Interviewer: What surface does this nanobody cover on its target, a DUF507 domain-containing protein from Candidatus Paceibacterota?

The target sequence is: MNTNSDYQQVLDTFKEHLLASGVPEQETGFILGRILRKIVEEVAEHIKNTVGEDVINTQQAEIARLFQEKAGQTIDSYRMQVVEKLLAEYEAA

The starting binder is: EVQLVESGGGLVQAGGSLRLSCVASGITIGLNPLAWYRQPPGNERDWVATIFPKATLYADSVKGRFTVSRDNAKNTLYLQMNSLEPEDTATYYCWDVTNDIWGQGTLVTVSS

In silico complex, binder last:
């Protein structure tokens, strides 16, 4: 099993699908930007809900450790799930 | 508040290279999606590249020639442009999608 994050490939494939469907490059960039913003917001909210409100005062390495301990997965693994979910939601709309 | 300031533009001959900088304040580079766009003279802005944690996406016209990178210590995003062509002539902008903030732009002119 490939342990590298696949969200680079997933995002590249999504971009290629938009271009192939006739979406101009300018609009493709805006669509990607908006989806990526939602991904960042959803991941940040879940981290805060999982490790607590003190996330602002907690070092990044400790946040990653606490998230893995409490959620049973890495932040990167969760981010990949959010990427796939939000891309699927965009395509279904 | 978020501020983005581009620099590093200038005149360069075709086939040359140039590195642009986007200095950010009010955000941590690598947490928000940031994009490079360019506006050729008399035209609309075209997408160049977008950076996200552990992913960078490029317009097909620049893929393989342009590279986005960052320097955490300086909170600065870079655009390394290689194999420049006259068609790359444009004002280059940094864009923070989350806050809808654009920089002032930096002019790149590629002469033949």
């Amino acid at each position: 099993m490939n342990t590298n994050s696949d969200y680079q490939q997933v995002l590249d494939t999504f971009k290629e699908h938009l271009l192939a469907s006739g979406v101009p490059e300018q609009e493709t960039g805006f669509i990607l930007g908006r989806i990526l913003r939602k991904i960042v917001e959803e991941v940040a909210e879940h981290i805060k809900n999982t490790v607590g409100e003190d996330v602002i005062n907690t070092q990044q390495a400790e946040i990653a450790r606490l998230f893995q301990e409490k959620a049973g997965q890495t932040i990167d693994s969760y981010r990949m799930q959010v990427v796939e979910k939000l891309l699927a939601e965009y395509e279904a709309a | 508040e978020v501020q983005l300031v581009e620099s590093g533009g200038g005149l360069v001959q075709a086939g040359g290279s140039l590195r642009l900088s986007c200095v950010a304040s009010g955000i941590t580079i690598g947490l928000n999606p940031l994009a490079w766009y360019r506006q050729p003279p008399g035209n609309e802005r075209d997408w160049v590249a977008t950076i996200f944690p552990k992913a960078t996406l490029y317009a097909d016209s620049v893929k393989g020639r342009f590279t986005v990178s960052r320097d955490n210590a300086k909170n600065t995003l870079y655009l390394q442009m290689n194999s420049l062509e006259p068609e790359d002539t444009a004002t280059y902008y940094c864009w923070d999608v989350t806050n809808d903030i654009w920089g002032q732009g930096t002019l790149v002119t590629v002469s033949s």

Designer: A helical face, where the target's hydrophobic L11, F30, L32, L36 and V40 lie among charged residues such as K15, E25, R37 and R79. Every structure and binding verdict here comes from computation, not experiment. Each mutant is compared with the reference, meaning the best design so far.

Interviewer: Will the target be bound less tightly after the binder swap T56→I?

Designer: Yes, less tightly, by prediction. This CDR2 position hydrogen-bonds to target Q8 through its backbone with either side chain. Binder Y37 loses its bond to the target's Q26 backbone, but the contacts offer no clear cause.

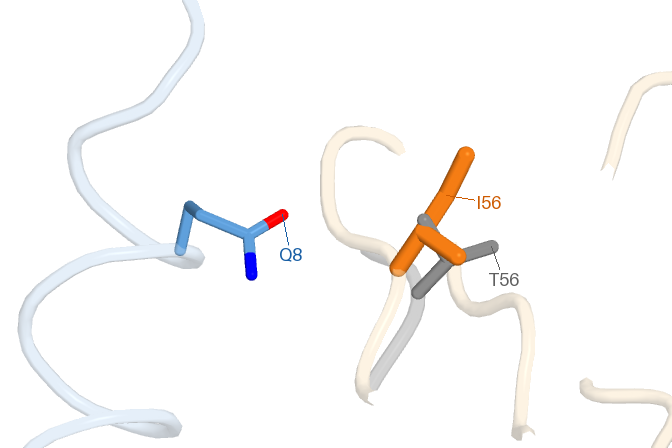
T56→I beside target Q8, with the old side chain gray, the new one orange and target residues blue. These views use one predicted model apiece and draw its polar contacts as dashes; the text counts only contacts that most of the models share.

Interviewer: Would T98→D hurt how this binder sticks?

Designer: Yes, it's predicted to hurt badly. T98 in CDR3 rests against target R37. Aspartate might seem a natural partner for arginine, yet the mutant has no reliable placement, perhaps because burying a carboxylate here costs too much.

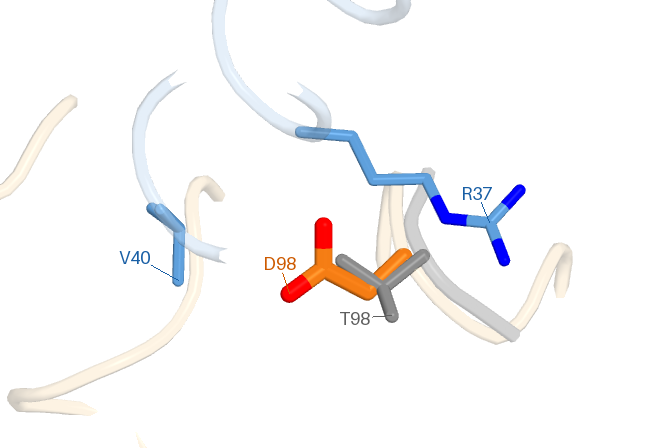
T98→D laid onto the reference pose, with target R37 and V40.

Interviewer: I'm curious whether F52→Y + L57→F leaves the target bound more firmly.

Designer: No, less firmly, as modelled. Both sit in CDR2. Y52 keeps target Y7, L36, V40 and R79 but drops I39, while F57 meets target L11, D12 and L32 as leucine does. The added hydroxyl or the larger ring may fit poorly; I can't separate them.

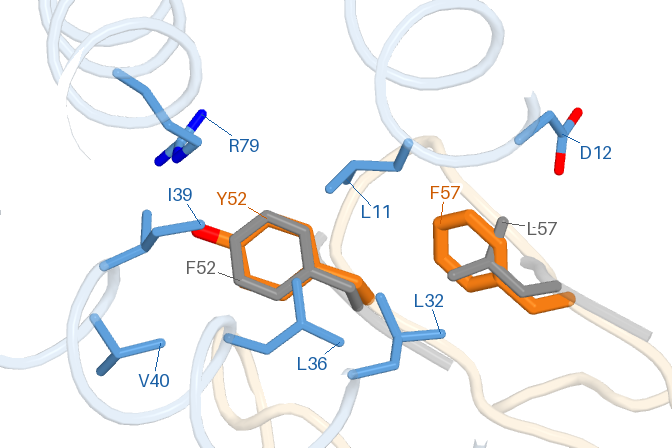
F52→Y + L57→F among target L11, D12, L32, L36, I39, V40 and R79.

Interviewer: L31→R: keep or toss?

Designer: Toss; predicted binding worsens sharply. L31 in CDR1 only grazes target V40, yet with arginine no convincing complex forms. So slight a contact doesn't explain the loss.

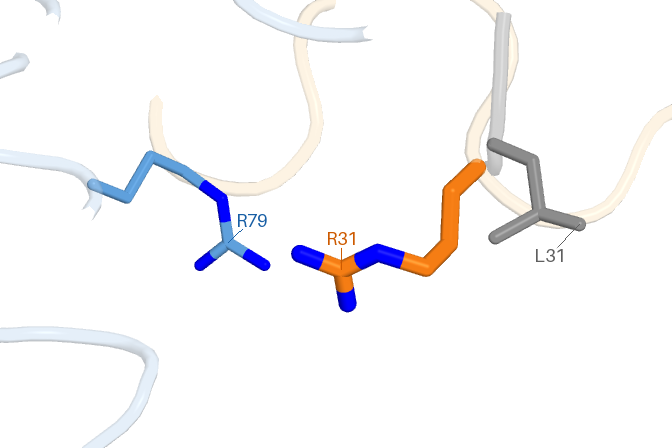
L31→R laid onto the reference pose, near target R79.

Interviewer: Does P33→T bring stronger binding?

Designer: No, computed binding weakens greatly. P33 in CDR1 nestles against target L36 and V40, and threonine leaves the binder's position uncertain. Proline's compact, rigid ring probably both shapes the loop and suits that greasy patch.

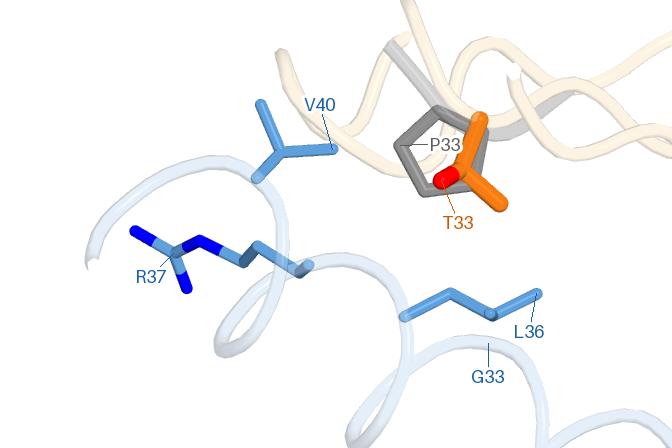
P33→T laid onto the reference pose, with target G33, L36, R37 and V40.

Interviewer: Will the target be held less tightly after F52→R?

Designer: Yes, less tightly in the model. Phenylalanine lies among target Y7, L36, I39, V40 and R79. With arginine, the binder docks differently, forming salt bridges to target E84 and E91. A positive charge seems unwelcome in the original, largely hydrophobic site.

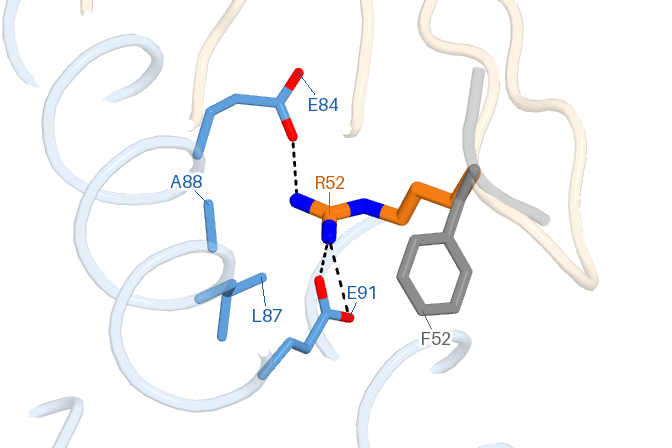
F52→R with the old binder laid onto the new pose, near target E84, L87, A88 and E91.

Interviewer: Would T98→V hurt the binder's grip?

Designer: No, it's predicted to help, and this mutant becomes the reference. Trading threonine's hydroxyl for a methyl shifts the contact from target R37 to V40, plausibly a better hydrophobic match at the same size. Binder F52 also gains target V83, and binder K54 gains target N4. Binder Y37 again loses its bond to target Q26, so that bond looks dispensable.

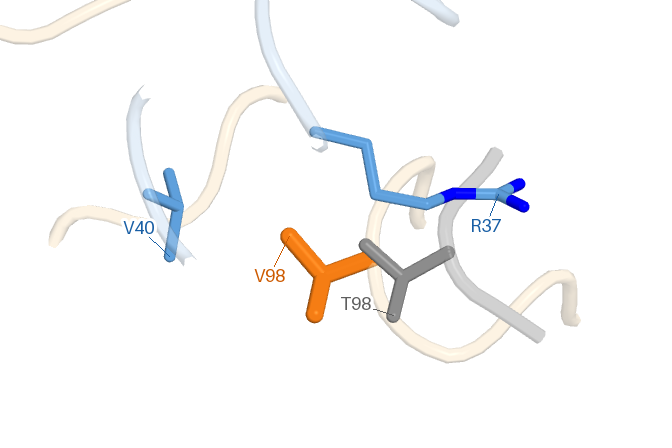
T98→V beside target R37 and V40.

Interviewer: I'd appreciate your insight on whether P33→F gives a firmer hold than this reference.

Designer: No, a far weaker one is expected. Proline's fit against target L36 and V40 gives way to no dependable binding mode. Hydrophobicity alone apparently isn't enough, and size or loop shape likely matters too.

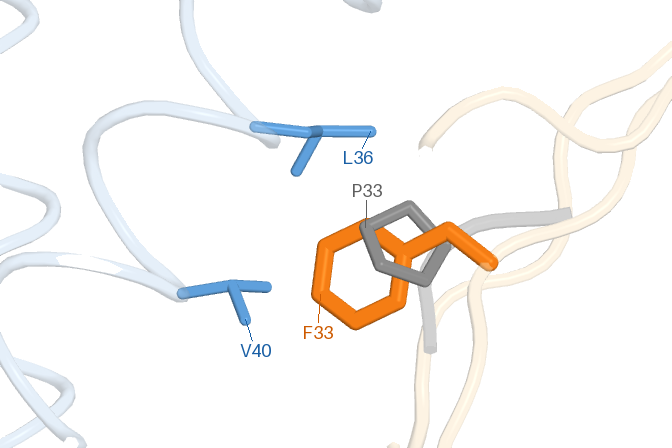
P33→F beside target L36 and V40.

Interviewer: V97→L: keep or toss, binding-wise?

Designer: Toss; modelled binding gets much worse. This CDR3 residue still touches target G33 and keeps its backbone hydrogen bond to R37. However, target F30 loses its backbone bond with binder Y37 and its contact with binder W102, and binder F52 leaves target V83. Leucine's longer reach may lever the binder off the helix.

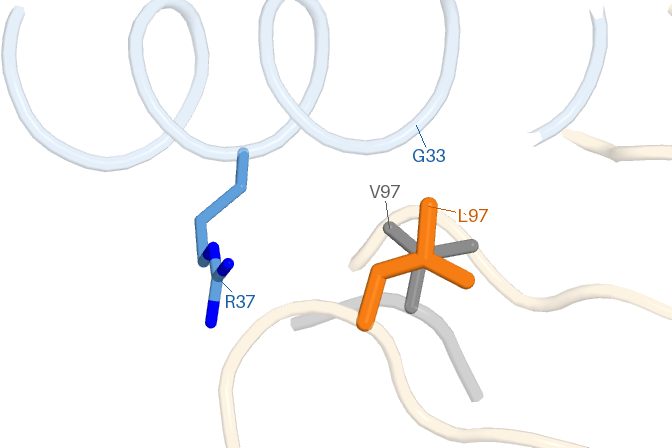
V97→L beside target G33 and R37.

Interviewer: Does L57→F alone strengthen binding?

Designer: No, predicted binding falls steeply. Leucine fits against target L11, D12 and L32, whereas the phenylalanine mutant can't be placed with confidence. The ring may be too bulky between these helices, though the contacts don't explain why the earlier double swap suffers less.

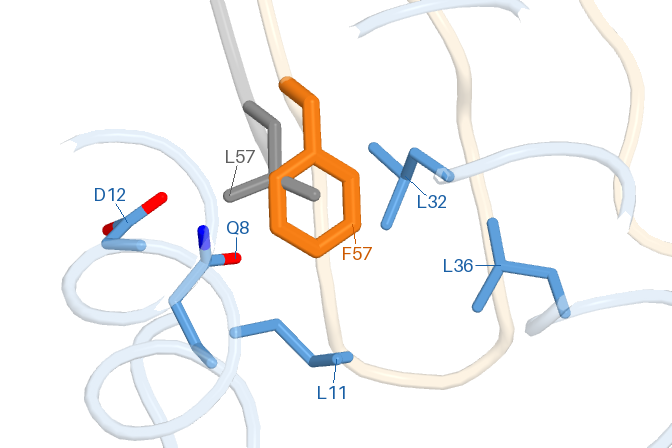
L57→F among target Q8, L11, D12, L32 and L36.

Interviewer: Will the target be bound less tightly after A59→N + V98→L?

Designer: Yes, far less tightly, the prediction says. In the reference, A59 in CDR2 just brushes target E25, and V98 leans on target V40. The mutant has no trustworthy docking. Leucine might overfill valine's spot, but either swap could be responsible.

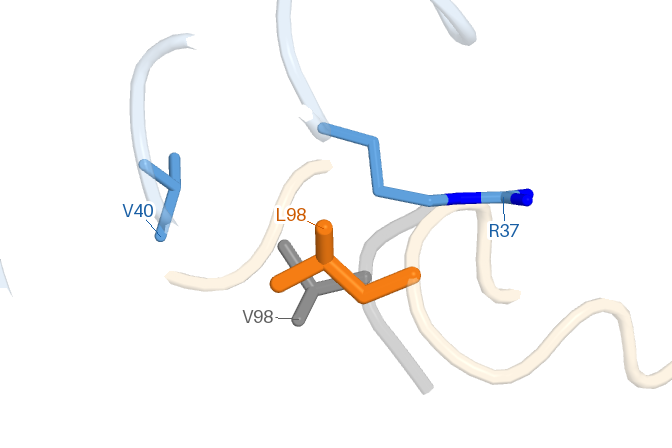
V98→L beside target R37 and V40.

Interviewer: Would L31→M + Y58→G hurt how it sticks?

Designer: Yes, it's expected to hurt. L31 now skims target R79, while methionine finds no lasting partner. Position 58 in CDR2 keeps its backbone bond to target K15, and framework W47 trades target L32 for E25. Glycine may loosen the strand, though its effect isn't isolated.

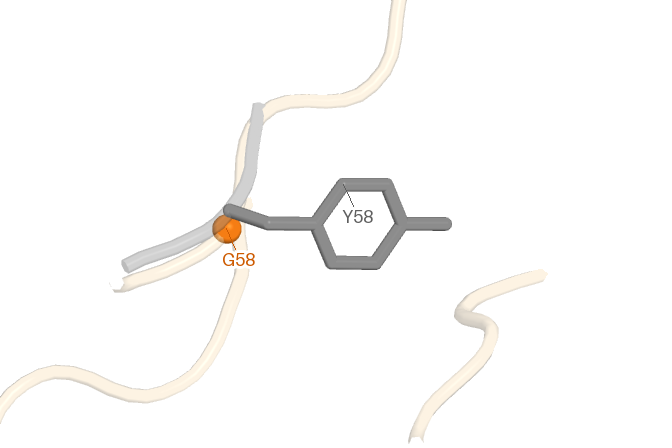
Y58→G, with no target residue close enough to be drawn.

Interviewer: I wonder whether L57→I + V97→I leaves the target bound more firmly.

Designer: Yes, more firmly, as computed, and both swaps join the reference. I57 retains target L11 and L32 and exchanges D12 for K15. I97 keeps valine's contacts and adds packing against target R37. Binder T50 also takes over target L32 from binder W47. Isoleucine branches next to the backbone, like valine and unlike leucine, which may suit position 97, but neither swap can claim the credit alone.

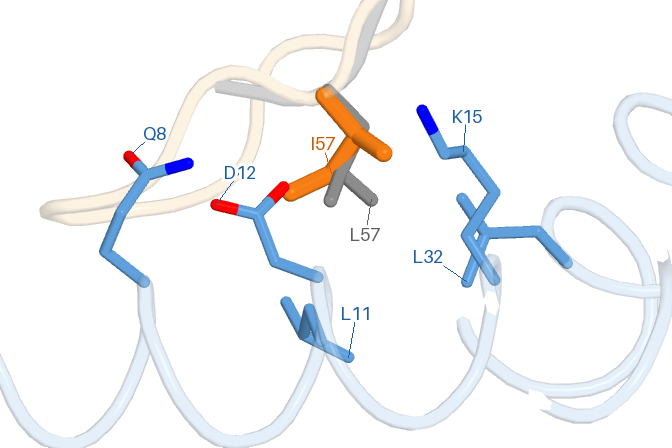
L57→I among target Q8, L11, D12, K15 and L32.

Interviewer: P53→Q: keep or toss?

Designer: Keep; predicted binding improves, making this the reference. Proline in CDR2 hardly reaches target Y7 and R79, whereas glutamine lies against both. Its longer, polar side chain plausibly suits that aromatic and charged edge. The gain comes even though binder K54 loses target Y7 and its salt bridge to target D76.

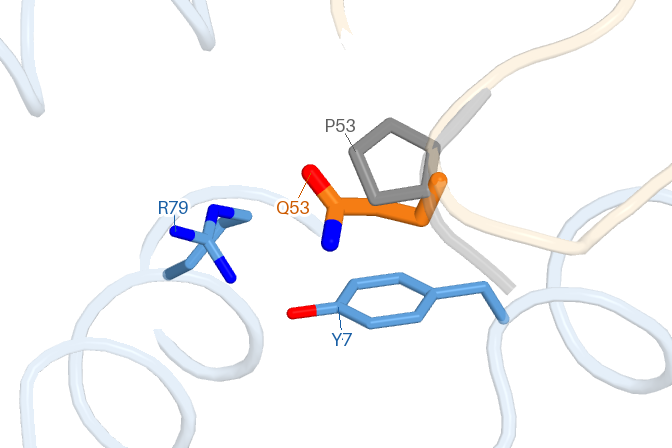
P53→Q beside target Y7 and R79.

Interviewer: Does P33→A + I57→F bring stronger binding than the reference has?

Designer: No, modelled binding weakens. Alanine keeps target L36 but loses V40. F57 meets target L11, D12 and L32 but gives up K15, which also loses its bond to the backbone of binder Y58. Too little bulk at one site and too much at the other is a reasonable guess.

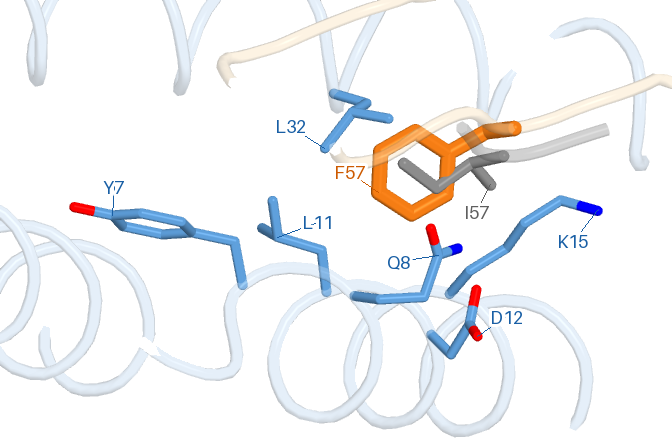
I57→F among target Y7, Q8, L11, D12, K15 and L32.

Interviewer: Will the target be held less tightly after A55→Y?

Designer: Yes, less tightly, by prediction. Alanine in CDR2 touches target Y7 and Q8, and tyrosine adds N4 and L11. But binder F52 loses target Y7 and L11, and binder Q53 loses Y7 too. The big ring seems to gain its contacts by displacing its neighbors.

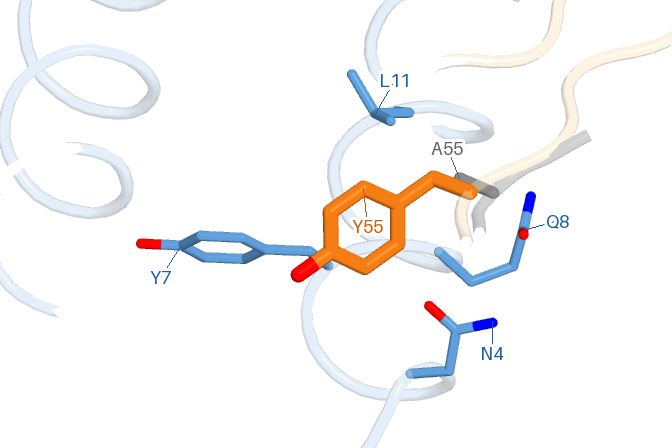
A55→Y among target N4, Y7, Q8 and L11.

Interviewer: Would A59→I hurt binding?

Designer: No real effect is predicted, so the reference stays. Isoleucine keeps target E25 and adds Q26. Binder D46 and W47 also engage target Q26, but binder R45 lets go of it, and binder T50 loses target L32. Gains and losses appear to cancel.

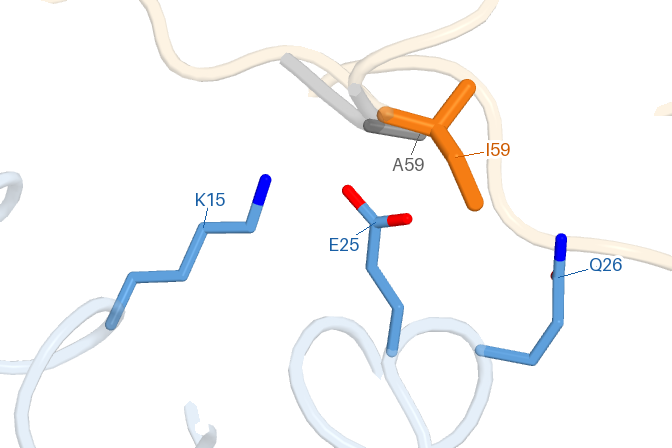
A59→I beside target K15, E25 and Q26.

Interviewer: Which design comes out best overall?

Designer: The one carrying P53→Q + L57→I + V97→I + T98→V. It is predicted to bind far better than the start, with a confidently modelled interface.

Its sequence is: EVQLVESGGGLVQAGGSLRLSCVASGITIGLNPLAWYRQPPGNERDWVATIFQKATIYADSVKGRFTVSRDNAKNTLYLQMNSLEPEDTATYYCWDIVNDIWGQGTLVTVSS

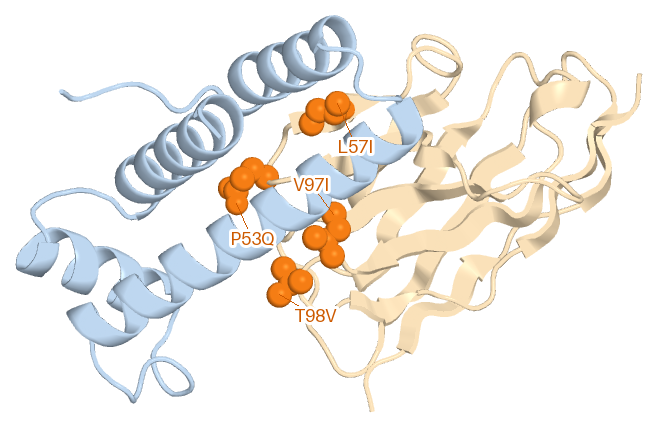
The whole final complex, target pale blue and binder pale orange, with side chains that differ from the start as orange spheres.

Interviewer: So what does this target want from a binder?

Designer: The predictions favor closely fitted hydrophobic side chains. Binder P33 and F52 cover target L36, binder I57 meets target L11 and K15, and the binder's beta-branched I97 and V98 follow target G33, R37 and V40. The binder's aromatic Y37, W95 and W102 surround target F30.

Around that core, they favor glutamine at 53 against target Y7 and R79, a small residue at 55, and backbone hydrogen bonds from 56 and 58 to target Q8 and K15. Binder D60 and D100 form salt bridges with target K15 and R37, and position 59 accepts alanine or isoleucine.

They disfavor replacing P33, arginine at 31 or 52, aspartate at 98, isoleucine at 56, leucine at 97 and aromatic rings at 55 or 57. On this surface, shape appears to matter more than added bulk.